Researcher: The target is a YchJ family protein from the Alteromonas/Salinimonas group: MRCYCCSSLLYADCCEPIVDKHEAASTAEALMRSRFTAYCLQKYQYIVDTYSADERAGLIAEDIAKSAADTRWFALNINETNTAAQTVEFSAFFFEKNKTGKLHETSEFVLENNQWRYRSGTIHNDSGMMKIGRNDPCPCLSNKKFKQCCAQTK

The starting design is an 87-residue minibinder: VNLSDSGRYAVYAIKGTLAEILNLMAEIEEELEKNGVDEDQFVFKLRGHLTGEIVAKNVPEERLKSIVREVYSRNPEFKPNERVEVQ

Predicted complex (target, then binder):
Amino acid sequence: MRCYCCSSLLYADCCEPIVDKHEAASTAEALMRSRFTAYCLQKYQYIVDTYSADERAGLIAEDIAKSAADTRWFALNINETNTAAQTVEFSAFFFEKNKTGKLHETSEFVLENNQWRYRSGTIHNDSGMMKIGRNDPCPCLSNKKFKQCCAQTK
Amino acid sequence: VNLSDSGRYAVYAIKGTLAEILNLMAEIEEELEKNGVDEDQFVFKLRGHLTGEIVAKNVPEERLKSIVREVYSRNPEFKPNERVEVQ
């Protein structure tokens, strides 16, 4: 099956080893993709475990599950990676109560004991609820129209 | 904004669904600018369990609360979060 993170790879060759088999992500981008996949799969303990130590304190999977209960992520676009700054800029697309939204974030990552961890993100001001035209290219990068692709999964 | 500066930061937390958080943030940005807060004085962050944060440099705590309360007055469905933290 195609990976949930909208890479051109199969799930088994992309996020599955990292999320389910505990392999270390090789880059900040790989960690970011694995965290997006974990949100899609409702694997919220993985989300807690992959925060940096200073951001993990007091965070529990149940609270993340409550916050995410009405959000269904369906597409991820990586806009830019910056190895020197250890950042990934992405646009993530979601459904909430039959509306479509976009989170545009520049996320900061750190290495802790040679393992990538997510620290925090800065939200770009073009984030928010949006409309995607039914004949627009699907944001999942499938080369299908939105109506014939991710719009069917609302 | 350098968030490690030990100066005068106020933080206001927004809770809700992701869509609600993003909508309120857009309105809060407009209200901040209307009140003379420059765009280089604040950032919007997501932390932990999808809590939105407005982090404002050199904005008095009560001023930030007043600005955010104006936005909540236009969105009566939401209750204001009165928690403001200084780093």
């Amino acid at each position: 099956m195609r990976c949930y993170c909208c890479s051109s790879l199969l799930y088994a060759d992309c996020c599955e080893p990292i999320v389910d088999k505990h392999e270390a992500a090789s880059t900040a981008e790989a960690l970011m993709r694995s965290r997006f996949t974990a949100y899609c799969l409702q694997k919220y303990q993985y989300i807690v475990d992959t925060y940096s130590a200073d951001e993990r304190a007091g965070l529990i999977a149940e609270d993340i599950a409550k916050s995410a209960a009405d959000t269904r992520w369906f597409a991820l676009n990586i806009n830019e990676t910056n190895t020197a700054a250890q950042t990934v800029e992405f646009s993530a697309f979601f459904f909430e109560k039959n509306k479509t939204g976009k989170l545009h974030e520049t996320s900061e990552f750190v290495l802790e004991n040679n393992q990538w961890r997510y620290r925090s993100g800065t939200i770009h001001n073009d984030s928010g609820m949006m409309k995607i035209g039914r004949n627009d290219p699907c944001p999942c990068l499938s080369n299908k129209k939105f109506k014939q692709c991710c719009a069917q999964t609302k | 904004v350098n968030l490690s500066d030990s100066g005068r930061y106020a933080v206001y937390a927004i809770k809700g669904t992701l869509a609600e958080i993003l909508n309120l943030m857009a309105e809060i940005e407009e209200e901040l600018e209307k009140n003379g807060v420059d765009e280089d004085q604040f950032v919007f962050k997501l932390r932990g369990h999808l809590t939105g944060e407005i982090v404002a440099k050199n904005v008095p705590e009560e001023r930030l609360k007043s600005i955010v309360r104006e936005v909540y007055s236009r969105n009566p469905e939401f209750k204001p979060n009165e928690r403001v933290e200084v780093q």

How do they meet?

Modeller: All structures and outcomes here are computed predictions, with no experimental measurement behind them. The binder's first helix sets Leu18 against target Trp73 and Phe94, Ala19 against target Glu96 and Met129, and Leu22 against a patch including target Phe94 and Ile123. Its second strand pairs with a target strand, Phe44 and Leu46 making backbone hydrogen bonds to target Ile123 and Gly121. Binder Arg47 forms a salt bridge with target Glu55, and the following loop reaches target Ser67.

Researcher: What does L18Y+E29K+K45Q+R47K do?

Modeller: Predicted affinity is about the same, so the starting design remains the incumbent. Binder Tyr18 keeps leucine's aromatic partners and reaches target Leu103, while Lys47 preserves the salt bridge. Binder Gln45 loses the hydrogen bond to target Ser120, and Lys29 rests against target Asn125. Gains and losses may cancel.

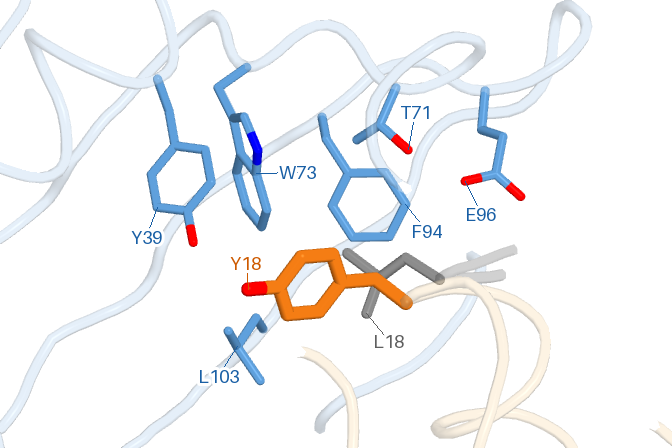
L18Y near target Trp73, Phe94 and Leu103, with the old side chain gray, the new one orange and target residues blue. Only one of the repeated predictions is pictured each time, with dashes for its possible hydrogen bonds; the discussion ignores those that don't recur across predictions.

Researcher: And L22Y+H49N?

Modeller: This mutant is expected to be a much weaker binder. It cannot be placed reliably, so there are no new contacts to interpret. Burying a hydroxyl in binder Leu22's largely nonpolar patch could be costly, but so could replacing binder His49 beside target Asp63 and Ser67.

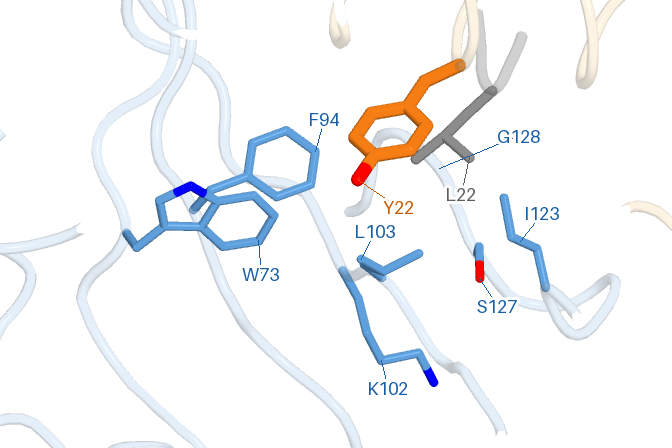
L22Y with target Phe94, Leu103 and Ile123.

Researcher: What about A19L+I21L?

Modeller: The pair is predicted to be advantageous and is carried forward. Binder Leu19 retains alanine's contacts and extends to target Phe94, Lys99 and Gly128, plausibly burying more nonpolar surface. Binder Leu21 has no consistent target partner, though an indirect contribution is possible. Elsewhere, binder Arg47 gains hydrogen bonds to the backbone of target Glu55 and Ala57 and lies against Leu59.

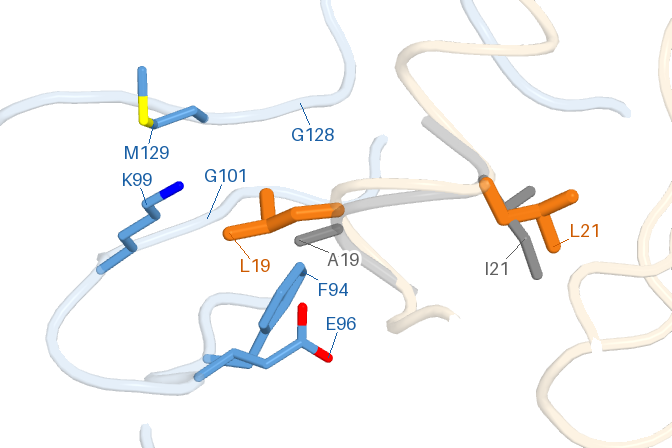
A19L+I21L with target Phe94, Glu96, Lys99 and Met129.

Researcher: How does G16I+K45R compare with that incumbent?

Modeller: Predicted affinity is lower. Binder Arg45 hydrogen-bonds to target Ser120, but Ile16 only grazes target Ser67, and binder Leu18 and Arg47 lose hydrogen bonds involving backbone atoms. Replacing a flexible glycine may strain the loop leading into the helix.

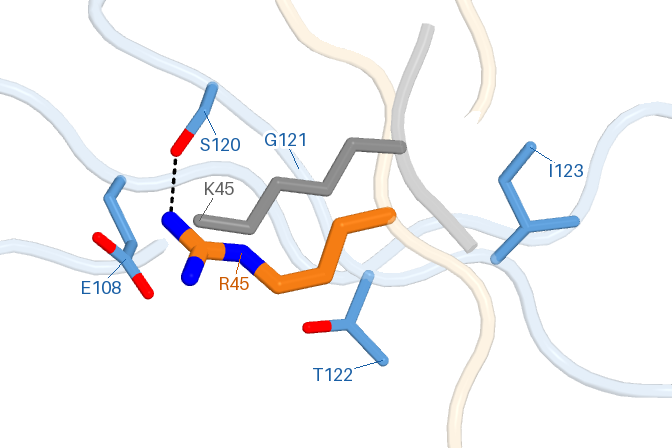
K45R beside target Glu108, Ser120 and Gly121.

Researcher: What happens with F44Y+K45S?

Modeller: It is expected to be a weaker binder. Binder Tyr44 keeps the strand pairing and leans on target Ile123, while Ser45 hardly reaches target Gly121, where lysine rests in the incumbent. Binder His49 also shifts, losing packing against target Ser67 and Thr71 but gaining other contacts. No clear cause emerges.

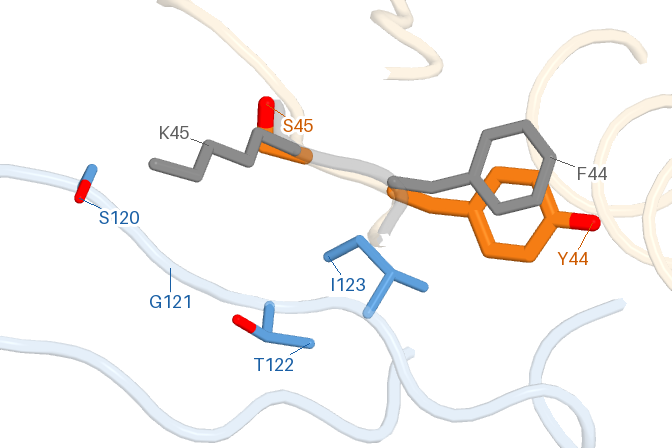
F44Y+K45S along the target strand from Ser120 to Ile123.

Researcher: And L18F+L19H+R47K+L50Y?

Modeller: Together they are predicted to be severely damaging. Binder His19 lacks leucine's contacts with target Phe94, Lys99 and Gly128. Binder Lys47 retains the salt bridge but not the extra hydrogen bonds that arginine's guanidinium group can supply. Added contacts from binder Phe18 to target Leu103 and Tyr50 to target Ala68 apparently cannot compensate.

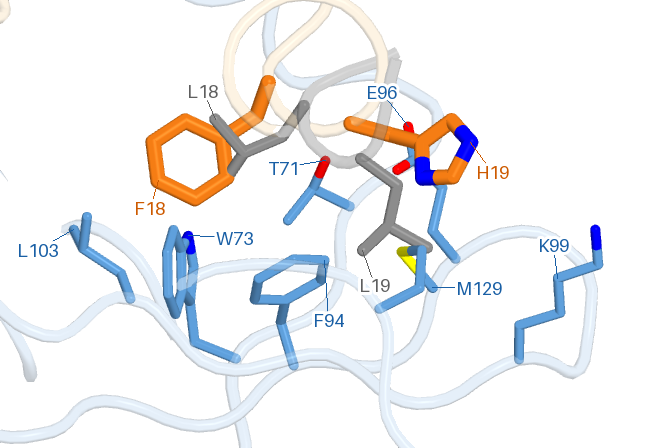
L18F+L19H near target Trp73, Phe94, Glu96 and Met129.

Researcher: What of L18Q+L19H+L22F+E39Y?

Modeller: Predicted affinity is far lower, and no dependable bound arrangement emerges. Both binder leucines that cover target Phe94 become more polar, a plausible cause. The replacements at binder positions 22 and 39 cannot be judged separately.

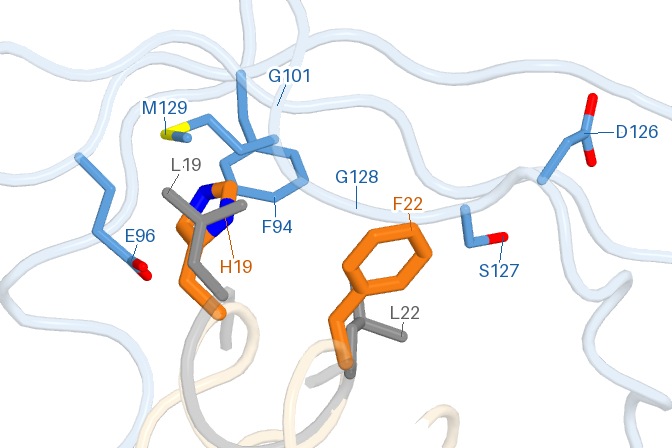
L19H+L22F laid onto the incumbent's pose, near target Phe94, Glu96 and Gly128.

Researcher: How does L19A+R47P fare?

Modeller: This mutant is expected to bind more weakly. Alanine shrinks the footprint of binder position 19 back to target Glu96 and Met129. Binder Pro47 loses all of arginine's contacts, including the salt bridge, and proline generally suits strands poorly. Either replacement could be responsible.

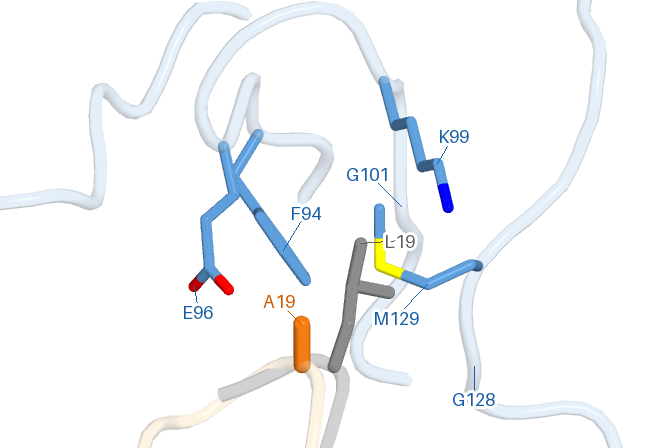
L19A facing target Phe94, Glu96, Lys99 and Met129.

Researcher: What about F44I+L46Q+R47A+H49Y?

Modeller: Predicted affinity is much lower. Strand pairing survives, and binder Gln46 adds a hydrogen bond to target Tyr118. However, binder Ala47 cannot form the salt bridge, and Tyr49 lacks histidine's hydrogen bond to target Thr71. Binder Gly48 also loses its bond to target Tyr51, so this polar region probably comes loose.

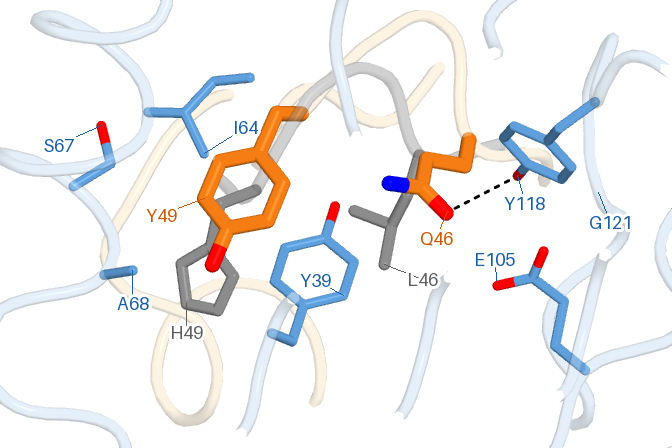
L46Q+H49Y with target Tyr39, Ser67, Tyr118 and Gly121.

Researcher: And G7N+T17S+E29R+L46S?

Modeller: These are predicted to be tolerated, leaving the incumbent in place. Binder Ser17 keeps threonine's hydrogen bond to target Glu96. Binder Ser46 gives up target Leu103 but maintains strand pairing, suggesting that a large side chain is dispensable there. A new salt bridge from binder Lys45 to target Glu108 may offset contacts lost by binder Arg47.

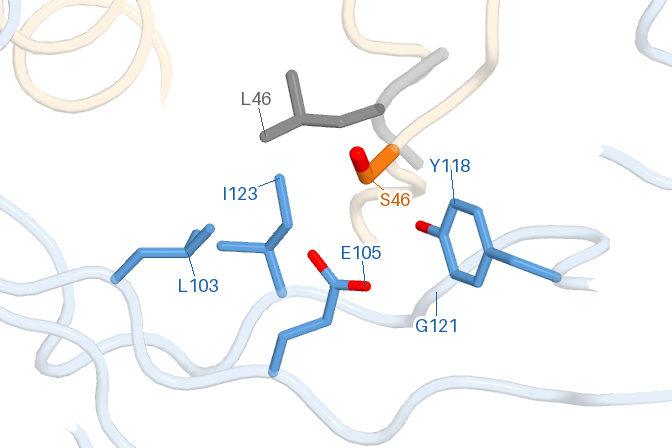
L46S near target Leu103, Gly121 and Ile123.

Researcher: What does L18I+L22I+E39R+F44W give?

Modeller: A much weaker binder is expected. The isoleucines keep the leucines' packing partners, but binder position 18 loses its backbone hydrogen bond to target Glu96, and Trp44 no longer pairs with target Ile123. Tryptophan's bulk may displace the strand, while beta-branched isoleucine suits a helix less well than leucine.

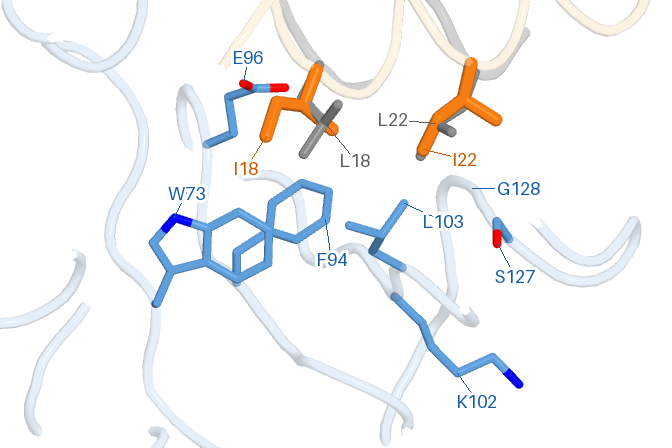
L18I+L22I with target Trp73, Phe94, Ser127 and Gly128.

Researcher: And S4K+L22F+F44M+L50V?

Modeller: Predicted affinity is higher, and this mutant becomes the incumbent. Where binder Leu22 touches only target Ser127 and Gly128, Phe22 also reaches target Phe94, Leu103 and Ile123, so the ring plausibly fills a hydrophobic hollow. Binder Met44 preserves strand pairing, Val50 moves from target Ser67 to Asp63 and Ile64, and Lys4 has no persistent partner. Binder Phe22 is an appealing explanation, but its effect is not isolated, and it does not rescue the earlier mutant with polar residues at 18 and 19.

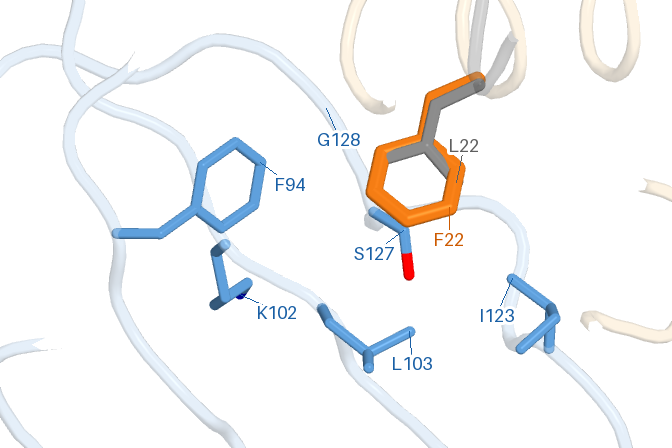
L22F among target Phe94, Leu103, Ile123 and Ser127.

Researcher: What about L46V+V50G?

Modeller: This is expected to be a stronger binder, and both replacements are kept. Binder Val46 holds leucine's contact with target Ile123, and valine generally favors strands. Binder Gly50 trades side-chain packing for a backbone hydrogen bond to target Ser67, while His49 loses its own backbone bond to that serine. Glycine's flexibility may let the loop settle more comfortably.

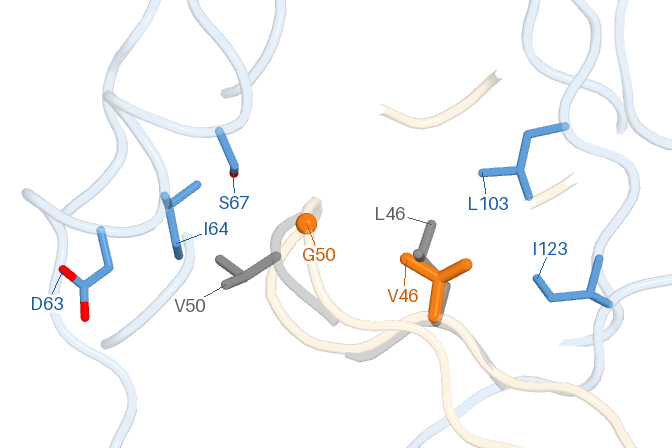
L46V+V50G with target Asp63, Ile64, Ser67 and Ile123.

Researcher: How does K4L+L18V+L19I+E29F compare?

Modeller: It is predicted to be highly damaging, with no trustworthy placement on the target. In the incumbent, binder Lys4 now forms a salt bridge with target Glu108, and Glu29 hydrogen-bonds to target Asn125. Nonpolar side chains can do neither, and adjacent beta-branched residues may also disturb the start of the helix.

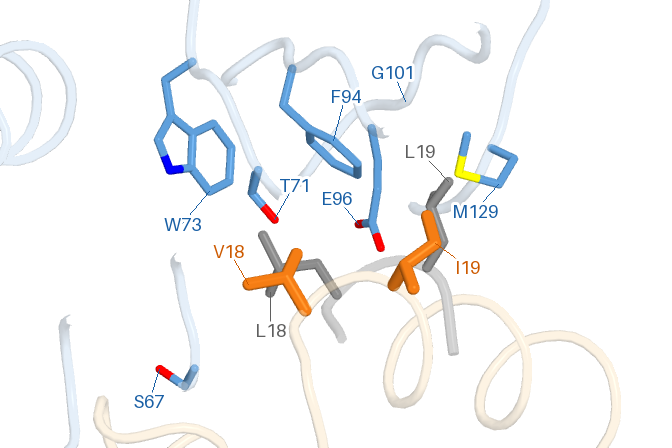
L18V+L19I with target Trp73, Phe94, Glu96 and Met129.

Researcher: And L18F+E20K+E29S+M44F?

Modeller: Predicted affinity is far lower. Binder Phe18 reaches target Leu103 but loses the backbone bond to target Glu96, and Ser29 no longer engages target Asn125. Binder Lys20 finds no partner, while Phe44 keeps strand pairing. Binder Lys45 and Arg47 also shed hydrogen bonds, suggesting a shift across the interface.

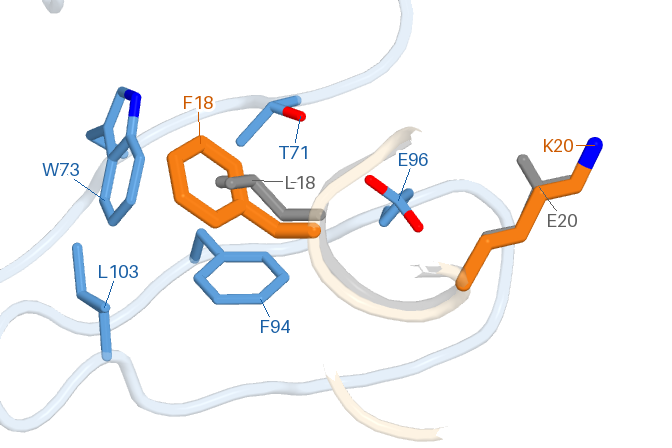
L18F+E20K near target Trp73, Phe94, Glu96 and Leu103.

Researcher: What happens with L18P+M44F?

Modeller: It is expected to be a far weaker binder, and its position on the target is uncertain. Earlier incumbents accommodate binder Phe44, so suspicion falls on Pro18, which constrains the backbone and offers less side chain to target Trp73 and Phe94.

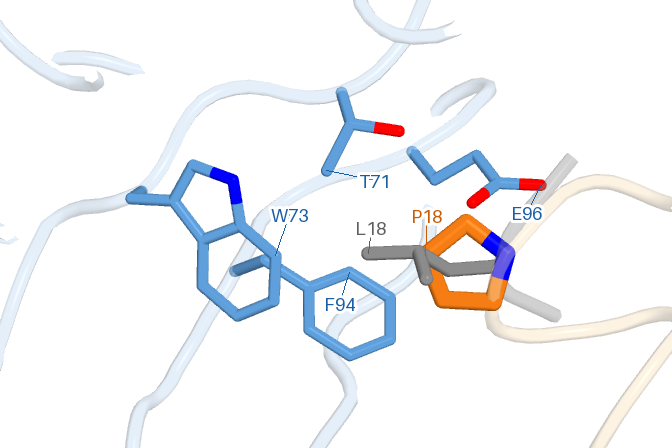
L18P with target Thr71, Trp73, Phe94 and Glu96.

Researcher: And K15F+L18P?

Modeller: The pair is predicted to be very damaging. Binder Pro18 touches target Thr71, Trp73 and Phe94, but lacks an amide hydrogen and loses the backbone bond to target Glu96. Binder position 15 has no lasting target contact before or after. Proline is again the likelier cause, though it never appears alone.

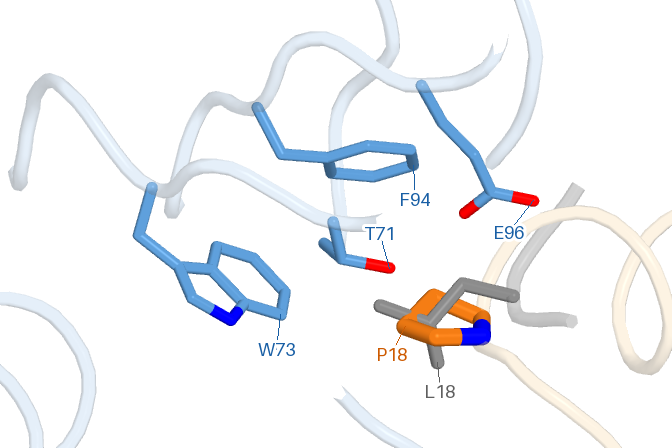
L18P beside target Thr71, Trp73, Phe94 and Glu96.

Researcher: Which design comes out best overall?

Modeller: The one carrying S4K+A19L+I21L+L22F+F44M+L46V+L50G, whose predicted affinity is far higher than the starting design's: VNLKDSGRYAVYAIKGTLLELFNLMAEIEEELEKNGVDEDQFVMKVRGHGTGEIVAKNVPEERLKSIVREVYSRNPEFKPNERVEVQ

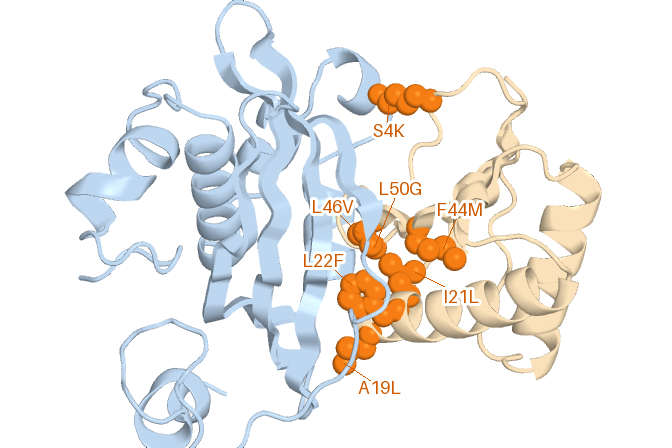
The final complex, with the target pale blue, the binder pale orange and side chains that differ from the start as orange spheres.

Researcher: What does this target want from a binder?

Modeller: Because the replacements come in groups, preferences at single positions are inferences. The predictions favor a hydrophobic helix face around target Phe94, with leucines at binder positions 18 and 19 and phenylalanine at 22. They also favor hydrogen bonds to target Glu96 from the helix backbone and from threonine or serine at binder position 17.

Along the binder strand, they favor backbone pairing with target Ile123, with methionine or phenylalanine at 44 and a compact valine at 46. Polar contacts complete the modelled interface: binder Arg47 with target Glu55, Gly48 with target Tyr51, His49 and Gly50 around target Ser67, Glu29 with target Asn125, and Lys4 with target Glu108.

The predictions disfavor combinations that put proline or beta-branched residues at binder position 18, histidine at 19 or tryptophan at 44, or that remove the positive charge at 47. Aromatic bulk needs care: tyrosine at 18 is tolerated in one mutant, whereas phenylalanine there and tyrosine at 22 appear only in mutants with much lower predicted affinity.